User: What surface of the target does this minibinder cover?

Expert: It covers a stretch of strands and loops, plus neighbouring helices, on a GxxExxY protein from the Patescibacteria group. Two binder helices make the contacts.

User: Here are the starting sequences.

Target: MDKQIKDLIKTIKECSKAILDELGPGWKEDIFQNAMEVALRDKGIMYETQRTLPISFSGHVIGEVYPDLVVWLKNDGKKIGLVVELKAEPGIKEEFTVQAKRYIKELKKQVRGGESIYPKALLINFIREQNSVKLKEGFEDLGGVQVLEVSA

Binder: MLSFPGAPSDRRERRRALRRLNRAFLRVMARLYREGGERASRRIDRVMERYNRAQRRLENEPEPFVVDLD

How should I read each round?

Expert: All structures and binding effects are computed, not measured, and may be mistaken. Each round is compared with the parent, the best design so far. Mutated residues are the binder's, and their partners are the target's.

User: What happens with arginine in place of Ala30, leucine in place of Arg56 and glutamine in place of Glu59?

Expert: Ala30 touches Val61. Arg56 forms salt bridges with Glu48 and Glu115 but lies near positive Arg51 and Lys79. Glu59 hydrogen-bonds to Arg41 and Thr49, close to negative Glu37. The modelled interface improves, making this the parent. Arg30 gains a salt bridge to Glu64, Leu56 rests against Met46, Glu48, Trp72 and Lys79, and Gln59 keeps the hydrogen bonds. Less charge repulsion may help, though no mutation is isolated.

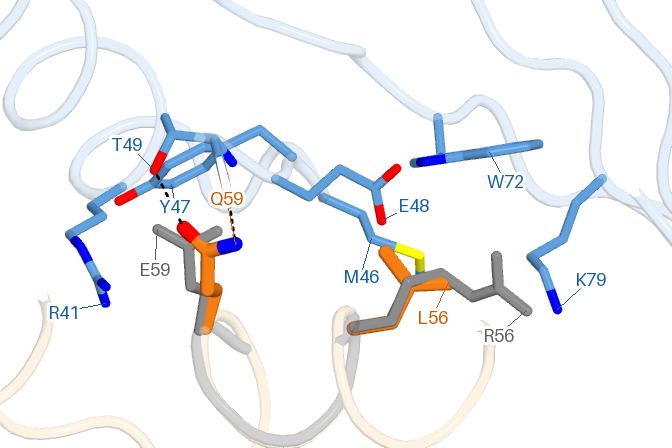
Leu56 and Gln59 are shown in orange, the old side chains in gray, and target residues including Arg41, Glu48 and Trp72 in blue. Dashes in these pictures mark polar contacts in a single prediction; a bond that most other predictions lack is treated as absent in the text.

User: And glutamine in place of Asp45, aspartate in place of Asn52 and arginine in place of Gln55?

Expert: Asp45 pairs with Arg112. Asn52 hydrogen-bonds to Arg51, Glu115 and the Gln110 backbone, and Gln55 to the Gln50 backbone. By the model, this variant is far less likely to bind, and it has no reliable placement. Aspartate cannot donate hydrogen bonds as asparagine does, which is one possible cause.

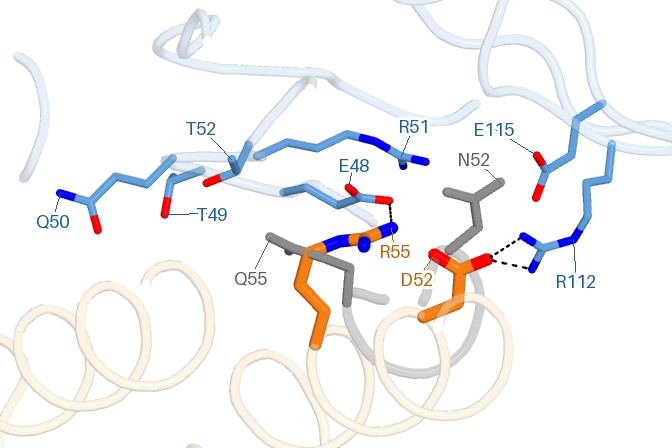
Asp52 and Arg55 appear with the target's Gln50, Arg51 and Glu115.

User: What about histidine in place of Tyr33, tyrosine in place of Arg34 and leucine in place of Gln59?

Expert: Tyr33 lies against Ser56, Gly59 and Val61, Arg34 grazes Gly59 and His60, and Gln59 bonds to Arg41 and Thr49. The modelled interface deteriorates. His33 retains only Val61, Tyr34 makes little contact, and Leu59 touches Glu48 and Thr49 without hydrogen bonds. Both reduced coverage and lost bonds could matter.

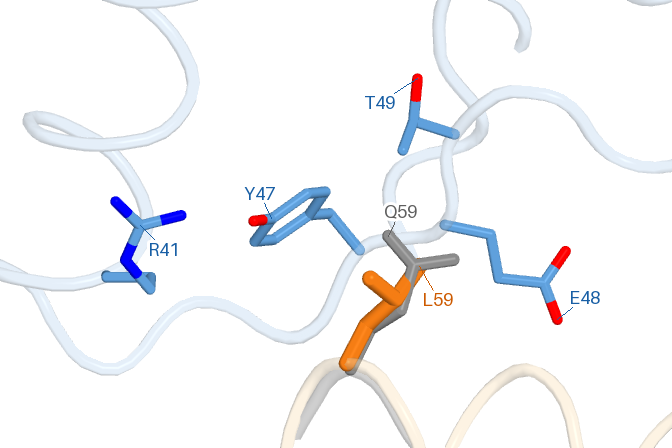
Leu59 is drawn near the target's Arg41, Glu48 and Thr49.

User: Next, glutamine in place of Phe25, arginine in place of Gln55 and isoleucine in place of Leu56?

Expert: Phe25 covers Thr52 and Pro54, Gln55 bonds to the Gln50 backbone, and Leu56 meets Met46, Glu48, Trp72 and Lys79. Predicted binding becomes much less likely, with no dependable arrangement to inspect. Polar glutamine may be a poor substitute for a ring lying on proline.

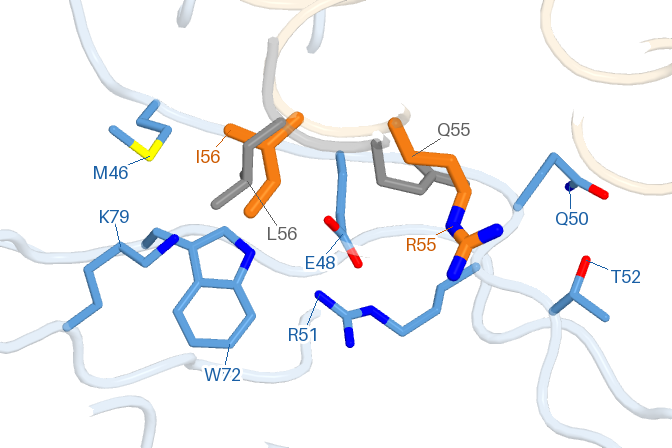
Ile56 and Arg55 are shown with the target's Met46, Glu48 and Arg51.

User: How about isoleucine in place of Leu58 and histidine in place of Asn60?

Expert: Leu58 has no lasting partner, while Asn60 touches Met46 and bonds to the Tyr47 backbone. This design is more likely to bind, by the model, and becomes the parent. His60 keeps both contacts and also lies against Tyr47, so its ring plausibly adds useful surface. Ile58 still has no lasting partner. Nearby, binder Gln55 switches its backbone bond from Gln50 to Thr49.

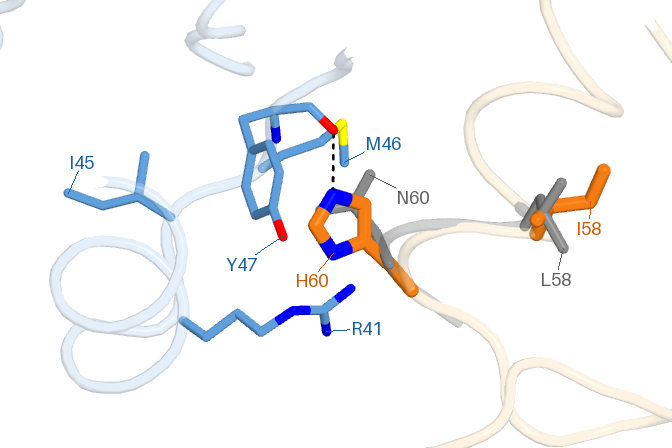
His60 and Ile58 appear with the target's Met46 and Tyr47.

User: What of threonine in place of Arg11, valine in place of Arg15 and phenylalanine in place of Leu26?

Expert: Both arginines hydrogen-bond to Asn34, and Arg15 also pairs with Glu37. Leu26 sits against Thr52, Pro54 and Glu64. The modelled interface deteriorates sharply, leaving the binder's position uncertain. Short side chains probably cannot reach the arginines' partners, and phenylalanine may crowd the leucine's site.

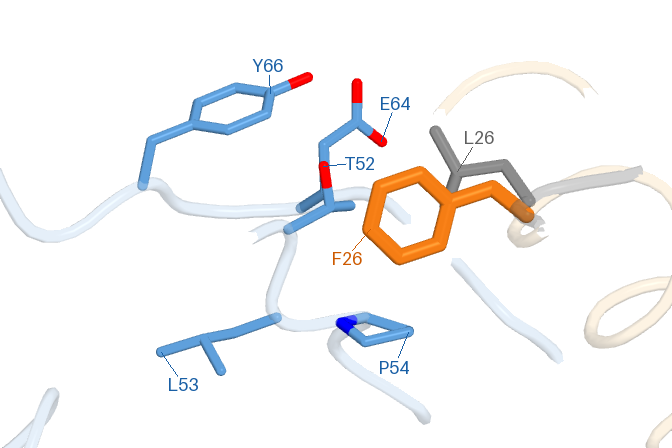
Phe26, overlaid on the parent's pose, is shown with the target's Thr52, Pro54 and Glu64.

User: And glutamate in place of Arg11 with tyrosine in place of Phe25?

Expert: Arg11 bonds to Asn34, and Phe25 covers Thr52 and Pro54. The model makes binding far less likely. Tyr25 keeps the ring's contacts, whereas Glu11 leaves Asn34 and pairs with Arg41, close to negative Glu37. That repulsion might outweigh the new salt bridge, although the tyrosine could also contribute.

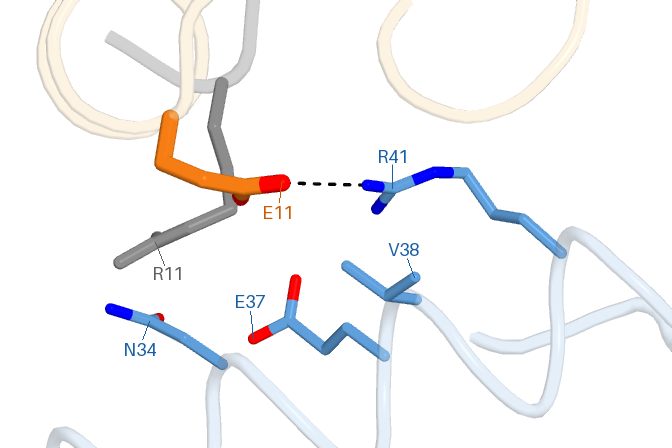
Glu11 is drawn with the target's Asn34, Glu37 and Arg41.

User: What about methionine in place of Phe25 and alanine in place of Leu26?

Expert: These neighbours share Thr52 and Pro54, with Leu26 also reaching Glu64. The pair is much less likely to bind, by the model, and no trustworthy complex emerges. Losing a ring and shortening a leucine probably strips away too much nonpolar contact.

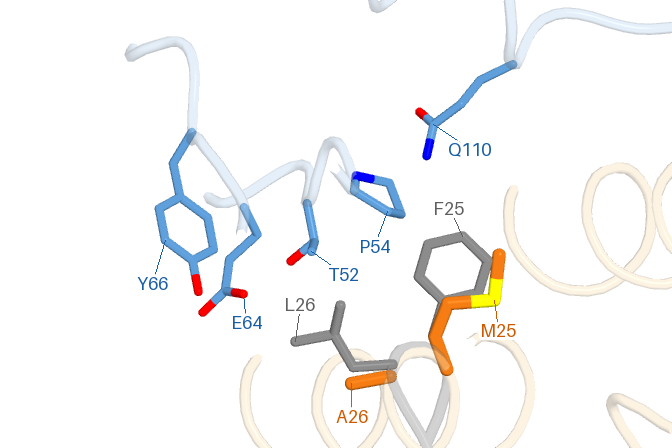
Met25 and Ala26, overlaid on the parent's pose, appear with the target's Thr52 and Pro54.

User: Then alanine in place of Arg15, leucine in place of Tyr51 and arginine in place of Asn52?

Expert: Arg15 engages Asn34 and Glu37. Tyr51 leans on Arg51 and bonds to the Thr52 backbone, while Asn52 links Arg51, Gln110 and Glu115. A large deterioration in the modelled interface follows, without a credible binding position. Alanine and leucine lack hydrogen-bonding side chains, and Arg52 might repel the target's Arg51.

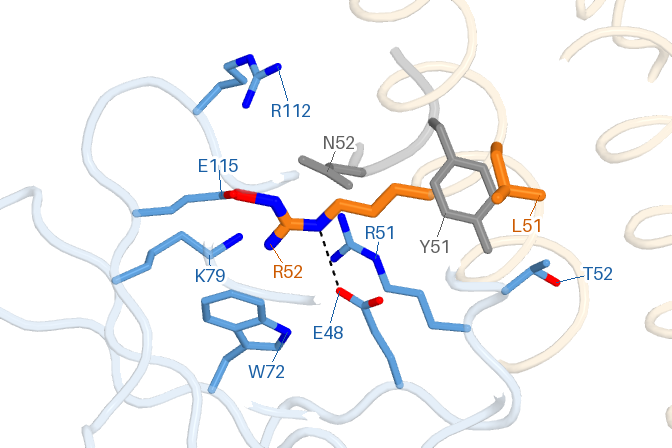
Arg52 and Leu51 are shown with the target's Arg51, Thr52 and Glu115.

User: What comes of isoleucine in place of Arg14 and leucine in place of Tyr33?

Expert: Arg14 pairs with Glu37 while lying against positive Arg41, and Tyr33 covers Ser56 and Val61. Binding is far less likely in the model. Both replacements only brush the target, and binder Arg15 loses its salt bridge to Glu37. The lost contacts apparently outweigh any relief of repulsion.

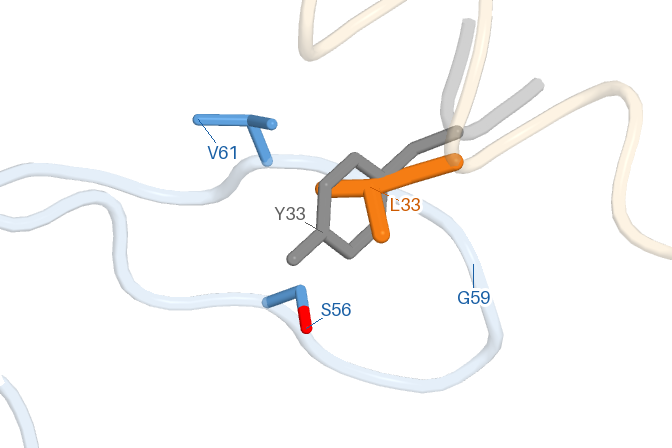
Leu33 is drawn with the target's Ser56, Gly59 and Val61.

User: And glutamine in place of both Asp45 and Asn52?

Expert: Asp45 pairs with Arg112, and Asn52 bonds to Arg51, Glu115 and the Gln110 backbone. Here the modelled interface deteriorates greatly. Gln45 hardly reaches Arg112, and Gln52 keeps Arg51 and Glu115 but loses the backbone bond. The charge at 45, the shorter amide at 52, or both seem important.

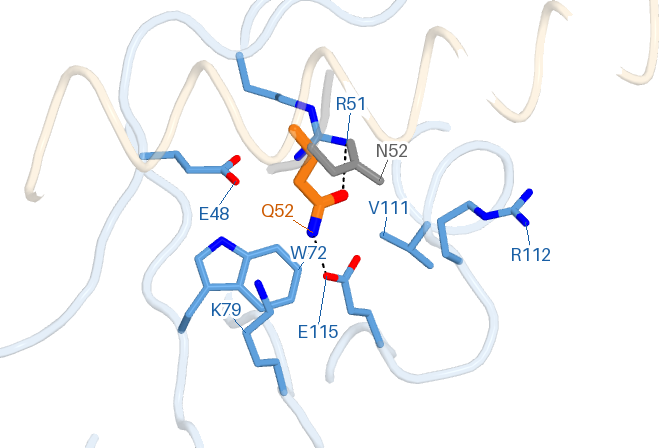
Gln52 appears with the target's Arg51, Arg112 and Glu115.

User: How about leucine in place of Arg11 and arginine in place of Gln55?

Expert: Arg11 bonds to Asn34, while Gln55 touches Glu48 and bonds to the Thr49 backbone. By the model, binding becomes far less likely. Leu11 touches Asn34 and Glu37 without a hydrogen bond. Arg55 pairs with Glu48 but lies against positive Arg51, and binder residues Phe25, Leu26 and Tyr51 lose contacts. The added charge may unsettle the interface.

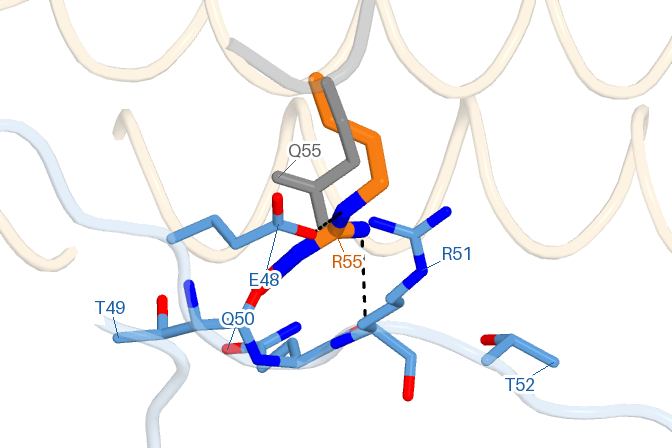
Arg55 is shown with the target's Glu48, Thr49 and Arg51.

User: What about glutamine in place of Leu56 and asparagine in place of His60?

Expert: Leu56 now touches Met46 and Glu48, and His60 lies against Met46 and Tyr47. The modelled interface deteriorates. Gln56 adds a hydrogen bond to Glu48, while Asn60 keeps its backbone bond but no longer rests on Tyr47. This fits the idea that nonpolar and ring contacts suit this patch.

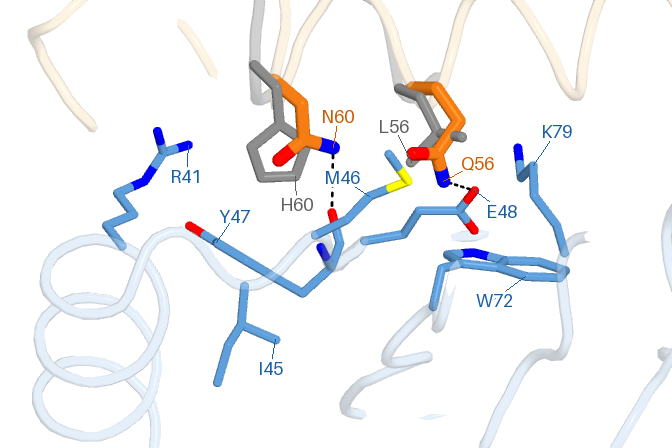
Gln56 and Asn60 appear with the target's Met46, Tyr47 and Glu48.

User: And glutamine in place of Met48 with arginine in place of Glu49?

Expert: Both lie against Arg112, and Met48 also touches Gln110. The model rates this design more likely to bind, so it becomes the parent. The new side chains keep the same partners, and binder Gln59 gains a hydrogen bond to Arg41. The contacts do not clearly explain the gain, especially with arginine now beside arginine.

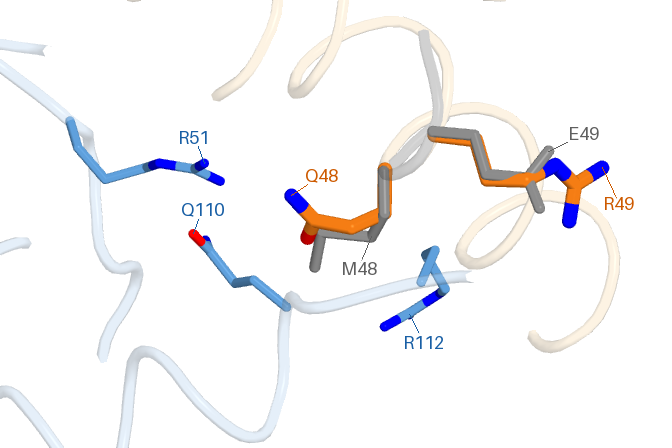
Gln48 and Arg49 are drawn with the target's Gln110 and Arg112.

User: What happens with lysine in place of Met29 and histidine in place of Arg30?

Expert: Met29 only skims Val61, while Arg30 rests on it and pairs with Glu64. The modelled interface deteriorates severely. Both replacements make only glancing contact, and the salt bridge disappears. That loss is a likely cause, though lysine near nonpolar Pro54 and Val61 may also cost something.

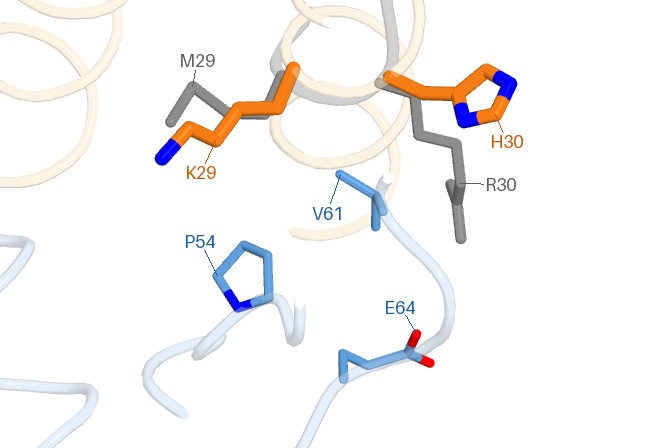
His30 and Lys29 are shown with the target's Pro54, Val61 and Glu64.

User: And alanine in place of Arg30, arginine in place of Gln55 and glutamate in place of Gln59?

Expert: Arg30 engages Val61 and Glu64, Gln55 meets Glu48 and Thr49, and Gln59 bonds to Arg41 and Thr49. This combination is less likely to bind, by the model. Arg55 and Glu59 form salt bridges with Glu48 and Arg41 respectively, but Ala30 loses Glu64 and Arg55 again crowds Arg51. The new charge pairs apparently fail to compensate.

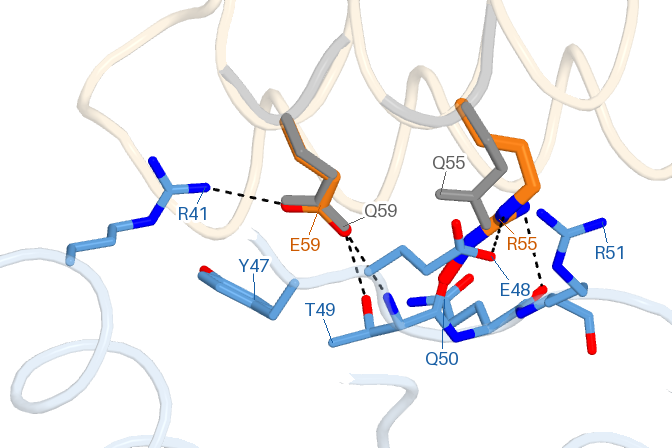
Glu59 and Arg55 appear with the target's Arg41, Glu48 and Arg51.

User: Which design comes out best?

Expert: It is the parent carrying Arg30, Gln48, Arg49, Leu56, Ile58, Gln59 and His60. By the model it is far more likely to bind than the start, and its interface is predicted with confidence.

Sequence: MLSFPGAPSDRRERRRALRRLNRAFLRVMRRLYREGGERASRRIDRVQRRYNRAQLRIQHEPEPFVVDLD

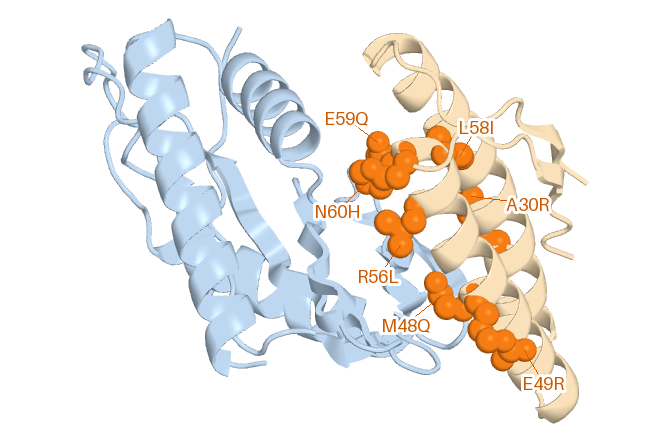
The final complex shows the target in pale blue, the binder in pale orange and the changed side chains as orange spheres.

User: So what does this target want from a binder?

Expert: Mutations always came in groups, so individual preferences are inferences. On the binder's first helix, the predictions favor arginines at 11, 14 and 15, facing the target's Asn34, Glu37 and Arg41. They favor Phe25 and Leu26 over the target's Thr52 and Pro54, Arg30 reaching Glu64, and a large ring at 33 covering Ser56 and Val61.

On the second helix, they favor an acid at 45 for the target's Arg112, and Tyr51 and Asn52 hydrogen-bonding around its Arg51. Neutral amides suit 55 and 59, beside the target's Thr49, while leucine at 56 and histidine at 60 suit its Met46 patch.

The predictions argue against shrinking the nonpolar contacts, shortening the first helix's arginines, or putting arginine at 55 beside the target's Arg51. A new salt bridge is no assurance of stronger predicted binding when a like charge sits next door.